# Nanobody variants against a PEP-utilizing enzyme from Bacillota

Target sequence: MPLTGQGRRNGRILTRPEDGDQLQPGEILVTSTTNIGWTPLFPKAAAIVTDVGAPLSHAAIVARELGIPVVVGCGDATAKLVTGDRIVVDGGQGTVRILEKIRESEDQTES

Starting nanobody, numbered sequentially along the chain: DVQLVESGGGLVQPGGSLRLSCAASESISGLLLMAWYRQGPGEQRELVAVIFRSGTPLYADSVKGRFTISRDNAKNMVYLLMSNLRPEDTAVYYCNRGYYSPWGQGTQVTVSS

Predicted complex (target, then binder):
Amino acid sequence: MPLTGQGRRNGRILTRPEDGDQLQPGEILVTSTTNIGWTPLFPKAAAIVTDVGAPLSHAAIVARELGIPVVVGCGDATAKLVTGDRIVVDGGQGTVRILEKIRESEDQTES
Amino acid sequence: DVQLVESGGGLVQPGGSLRLSCAASESISGLLLMAWYRQGPGEQRELVAVIFRSGTPLYADSVKGRFTISRDNAKNMVYLLMSNLRPEDTAVYYCNRGYYSPWGQGTQVTVSS
């Protein structure tokens, strides 16, 4: 194991800004799209990832104002990720990489 | 914590204007954003406007073009100028630095004919 827990970030998948209390400081916010109601959550996040968005989308504008990494328009981030996955966001290259999938210790049933 | 005190609310007729003020107990110049929220009767609190440290504003669609948020860092003040008010703007208005800070008492705005 070359790295400690430093620099690794858990993804937090949210569907509504009202669930923003679930976002822990330093997690990566993953959602389908954002609007102004999401804005106060962005300072808590280490990075933002959205399924939908363009360079002038809300997420891109706010992330730029706050100086945090953002990848918009991923298409399938909310489908491929679950809360607790360890991920890395590169806003410059527009990439999201999964370092480690969370494991369900009590339930291993799959469809 | 920064204490925030809202003022400037009142009763106004539809189409009228009000200017809300938010006085901060500490310097706001280092804060990444300040925001105005509102909560109507029986509703959840909703974000209305944001102003970033850069001075860039963002608005909810329901108020865009009618409300203007501004900040005066020298006076530790944030303002919300509300124009062309409608009955659906009736709410208690709160300023806040985000979900990290306690809420103040707010200031009531009532738009009624």

All structures and binding changes here are computed predictions, not measurements.

## CDR2 and its neighbours

Q: Is predicted binding lower or higher after V50F and L58Y?

A: Much lower. In the parent sequence, the best design so far, Val50 packs against target Ile36 and Thr39, and Leu58 against Ile36. The variant has no reliable pose, perhaps because two aromatic rings crowd this patch.

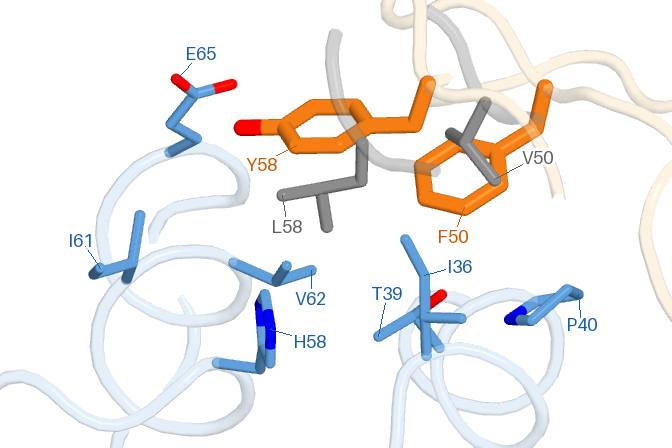
L58Y and V50F near target Ile36 and Thr39, with old side chains gray, new ones orange and target residues blue. These views use one predicted model apiece and draw its polar contacts as dashes; the text counts only contacts that most of the models share.

Q: Is the L33Q, F52R, Y59M variant a predicted upgrade or downgrade?

A: A large downgrade, with no dependable pose. Binder Leu33 rests on target Pro43, Phe52 covers Thr39, Val62, Glu65 and Leu66, and Tyr59 grazes Ile36. Polar replacements at 33 and 52 probably suit this largely nonpolar surface poorly.

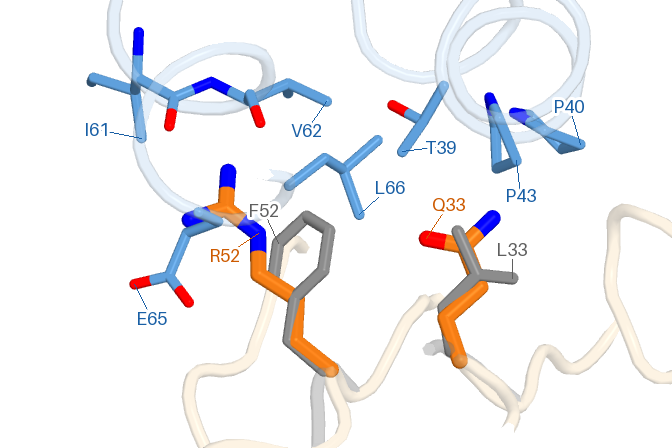
L33Q and F52R, overlaid on the parent's pose, near target Pro43, Val62 and Glu65.

Q: Do L58S and Y59L undermine the parent's modelled binding?

A: Yes, severely, and no convincing pose emerges. Both binder positions touch target Ile36, Tyr59 only lightly. Small, polar serine may leave that isoleucine uncovered.

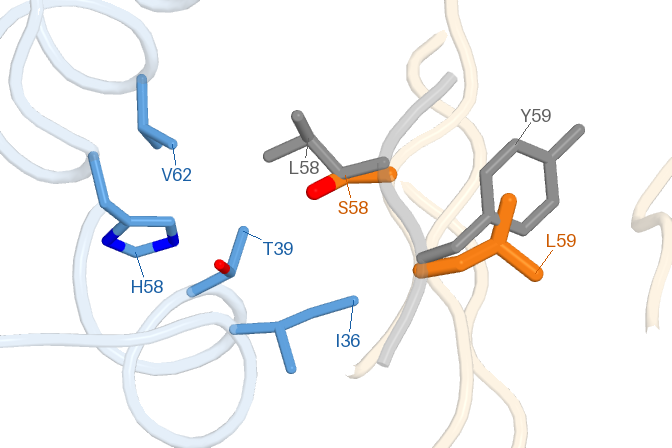
L58S and Y59L near target Ile36.

Q: Suppose someone swapped in F52L and Y100N. Would predicted binding improve?

A: No, it is more of a wash, and the parent stays. Leu52 keeps target Val62 and Glu65 but gives up Thr39 and Leu66. In CDR3, Tyr100 packs against target Lys44, whereas Asn100 only brushes Lys44 and Asp21. The lost contacts seem dispensable here.

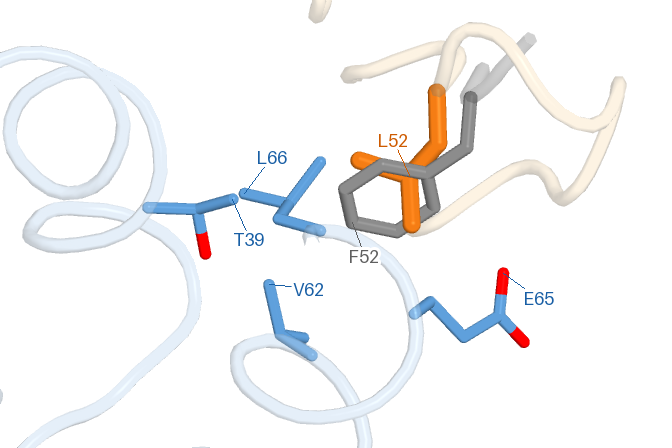
F52L beside target Thr39, Val62, Glu65 and Leu66.

Q: Could L32T and F52K give a tighter predicted hold?

A: No, a far looser one, without a trustworthy pose. Threonine shortens the CDR1 side chain that meets target Pro43 and Leu66. Lysine could in principle pair with target Glu65, but its charge may sit badly beside Val62 and Leu66.

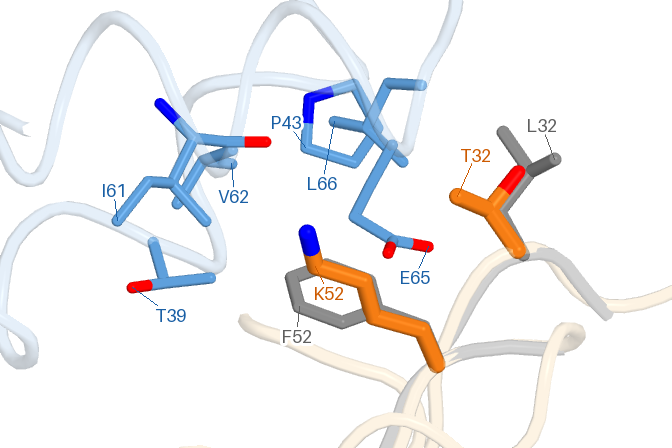
F52K and L32T, overlaid on the parent's pose, near target Pro43, Glu65 and Leu66.

## CDR1 and CDR3

Q: Does modelled binding survive L32F and Y99L intact?

A: Yes, and it improves, making this the parent sequence. Phe32 keeps target Pro43 and Leu66 and adds Val62 and Glu65. Leu99 keeps target Leu41 and adds Pro40. This broader packing apparently outweighs what is lost between binder Leu33 and Pro43, Phe52 and Leu66, and Tyr100 and Lys44. Either mutation could be responsible.

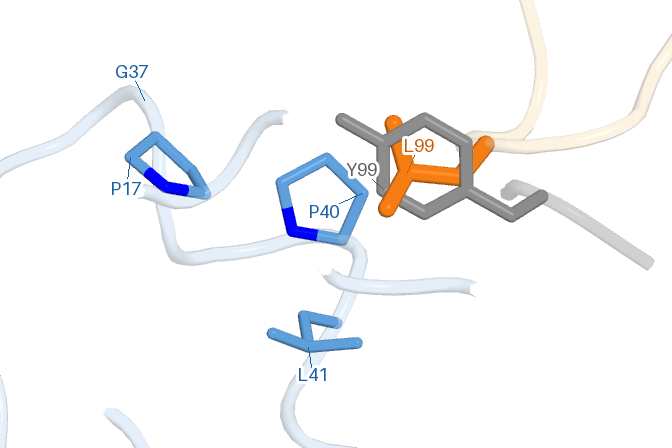
Y99L beside target Pro40 and Leu41.

Q: Is predicted binding lower or higher after F32I and L33E?

A: Far lower, with no credible pose. Isoleucine removes the ring spanning target Pro43, Val62, Glu65 and Leu66. Glutamate brings a charge where Leu33 skims target Thr39 and Pro40, with no obvious partner to offset it.

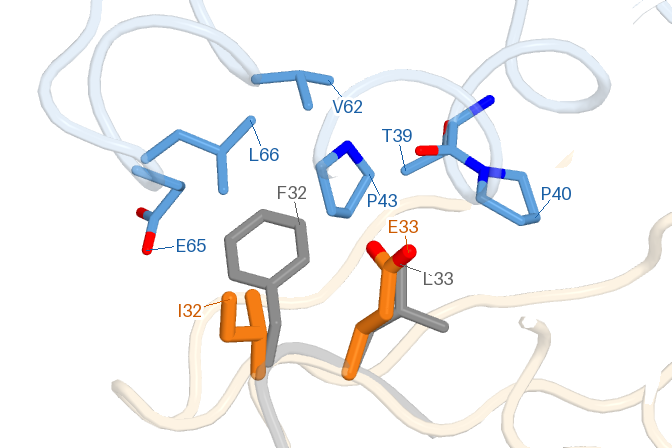
F32I and L33E, overlaid on the parent's pose, near target Pro40, Pro43 and Leu66.

Q: Is the F32P, L33F variant a predicted upgrade or downgrade?

A: An upgrade, and both mutations carry forward. Pro32 only grazes target Leu66, but Phe33 packs against Thr39, Pro40 and Pro43, where leucine made little contact. Binder Phe52 regains Leu66, while framework Leu47 loses target Gly37. Rings stack well on prolines, so moving the aromatic along one position may help, as might proline's stiffening of the loop.

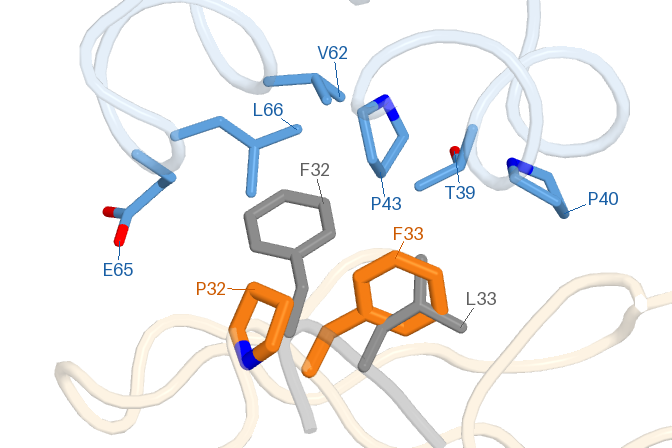
F32P and L33F near target Thr39, Pro40, Pro43 and Leu66.

## Where CDR1 and CDR2 meet the target helices

Q: Do P32V, V50F and L58I undermine the parent's modelled binding?

A: Yes, badly, leaving no reliable pose. Binder Pro32 and Leu58 make only light contacts, while Val50 packs against target Ile36 and Thr39. Both variants with Phe50 fare poorly, suggesting limited room there, though neither tests it alone.

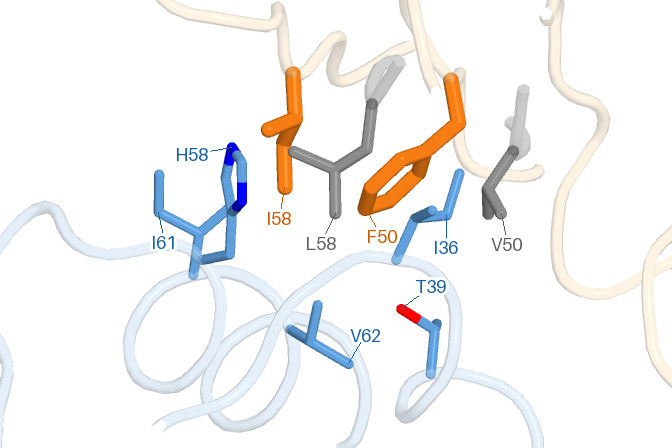
L58I and V50F near target Ile36, Thr39 and Val62.

Q: Suppose someone swapped in F33S, F52V and T56S. Would predicted binding improve?

A: No, it drops steeply, and the pose becomes uncertain. The binder loses the rings covering target Pro40, Pro43, Val62 and Leu66. Serine keeps a hydroxyl like the one Thr56 can offer target Glu65, so lost nonpolar bulk seems the likelier cause.

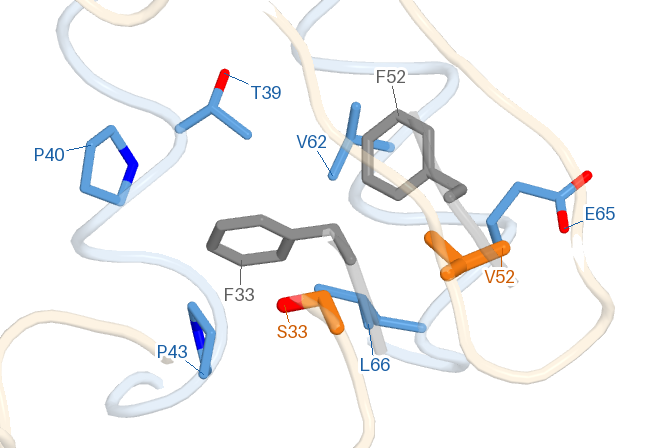
F52V and F33S near target Pro40, Pro43, Val62 and Leu66.

Q: Could F33Y, F52L and S54Y give a tighter predicted hold?

A: Yes, and this becomes the parent sequence. Tyr33 keeps target Pro40 and Pro43 but drops Thr39, and Leu52 retains only Val62 and Glu65. Where Ser54 hydrogen-bonds to target Glu65, Tyr54 packs against it and forms a backbone hydrogen bond. Binder Gly55 adds another, and Pro32 settles against target Pro43 and Leu66, although Thr56 stops packing on Glu65. A snugger fit around Glu65 may explain the gain, but the three mutations share the credit.

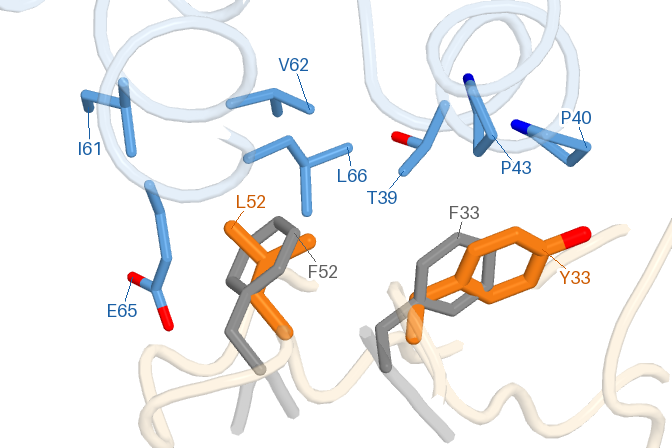
F52L and F33Y near target Pro40, Pro43, Val62 and Glu65.

Q: Does modelled binding survive Y33R and V50T intact?

A: No, it weakens greatly, with no dependable pose. Arginine replaces the ring on target Pro40 and Pro43. Threonine matches valine's shape but puts a hydroxyl by target Ile36 and Thr39. Both plausibly add too much polarity.

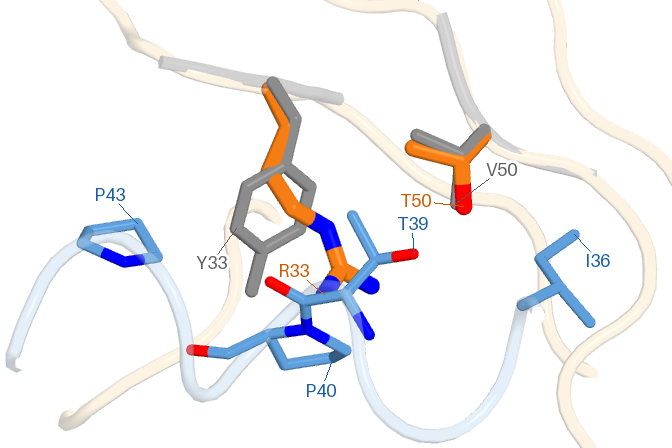
Y33R and V50T, overlaid on the parent's pose, near target Ile36, Pro40 and Pro43.

## The loops around target Pro40, Lys44 and Glu65

Q: Is predicted binding lower or higher after L52F and Y100N?

A: Much lower. Phe52 regains target Thr39 and Leu66, and Thr56 packs on Glu65 again. However, Tyr54 loses both its contacts with Glu65, and Pro32 leaves Leu66. Tyr100 hydrogen-bonds to target Lys44 in the parent, while Asn100 has no steady partner. Both new residues are tolerated earlier, so their cost probably depends on their surroundings.

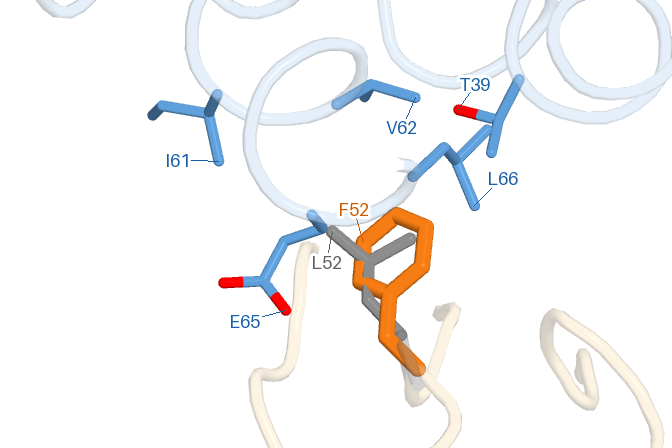
L52F beside target Thr39, Val62, Glu65 and Leu66.

Q: Is the Y33L, L52Y variant a predicted upgrade or downgrade?

A: A steep downgrade, lacking a convincing pose. Leucine, though present at 33 in the start, may cover target Pro40 and Pro43 less well than a ring. Tyr52 may crowd the space by target Val62 and Glu65.

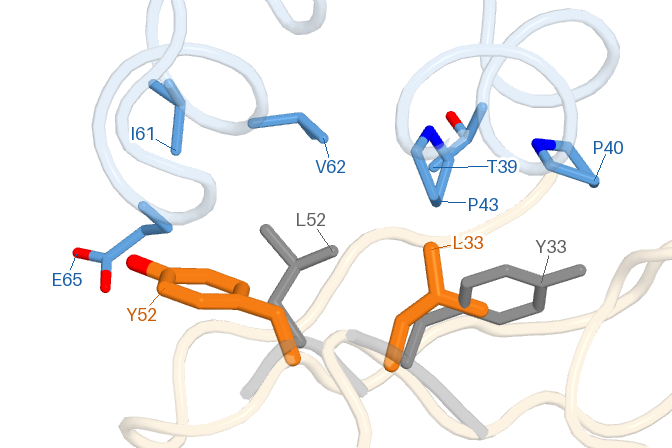
L52Y and Y33L near target Pro40, Pro43, Val62 and Glu65.

Q: Do Y54S and L99Y undermine the parent's modelled binding?

A: Yes, heavily, and no trustworthy pose remains. These reversions remove the ring against target Glu65 and the leucine against Pro40 and Leu41. The starting design accommodates both residues, so the remodelled loops may now rely on one or both replacements.

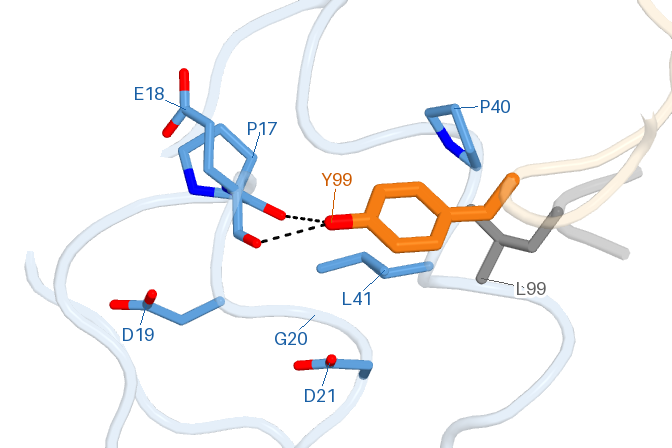
L99Y near target Pro40 and Leu41.

Q: Suppose someone swapped in G55N and L58R. Would predicted binding improve?

A: No, it falls sharply, with no credible pose. Gly55 hydrogen-bonds to target Glu65 through its backbone, in a shape asparagine might disturb. Arginine puts a charge where Leu58 meets nonpolar target Ile36.

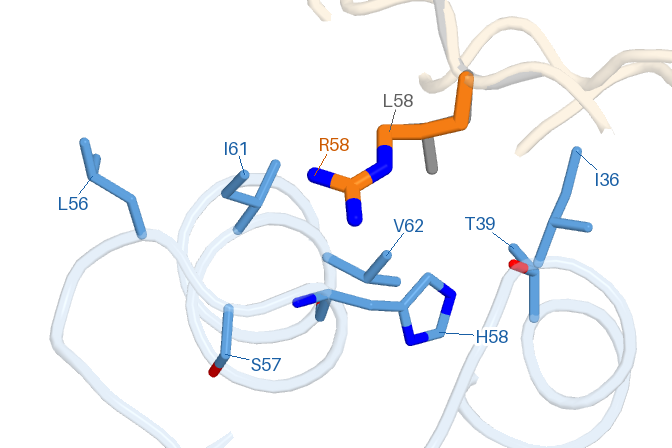
L58R, overlaid on the parent's pose, near target Ile36, His58 and Val62.

## What the target wants from a binder

The best design carries L32P, L33Y, F52L, S54Y and Y99L. It is predicted to bind far better than the start, with moderate confidence in the modelled interface.

Final sequence: DVQLVESGGGLVQPGGSLRLSCAASESISGLPYMAWYRQGPGEQRELVAVILRYGTPLYADSVKGRFTISRDNAKNMVYLLMSNLRPEDTAVYYCNRGLYSPWGQGTQVTVSS

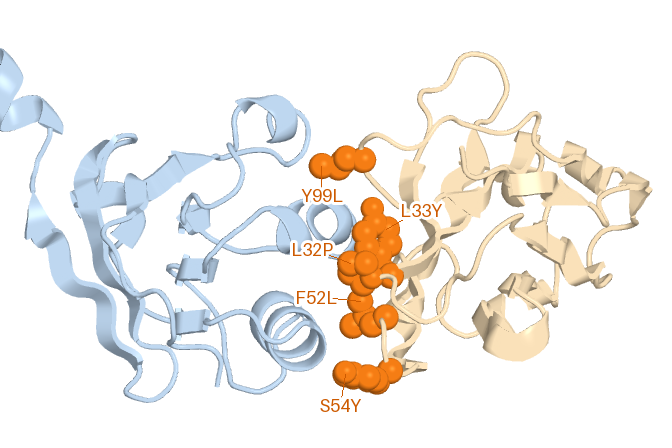
The final complex, with the target pale blue, the binder pale orange and side chains changed from the start as orange spheres.

The predictions favor nonpolar cover for the target's helices. On the binder, that means a ring at 33 over target Pro40 and Pro43, Pro32 beside Pro43 and Leu66, and Leu99 against Pro40 and Leu41. Binder Leu47, Val50 and Leu58 surround target Ile36, and Leu52 meets Val62.

The favored polar contacts are hydrogen bonds from binder Tyr54, Gly55 and Thr56 to target Glu65, largely through the backbone, and from Tyr100 to target Lys44.

The predictions argue against charges at binder positions 33, 52 and 58, small side chains at 33 and 52, a ring at 50, and Phe or Tyr at 52 alongside Tyr54. Because every variant combines mutations, these preferences are inferred from groups of changes.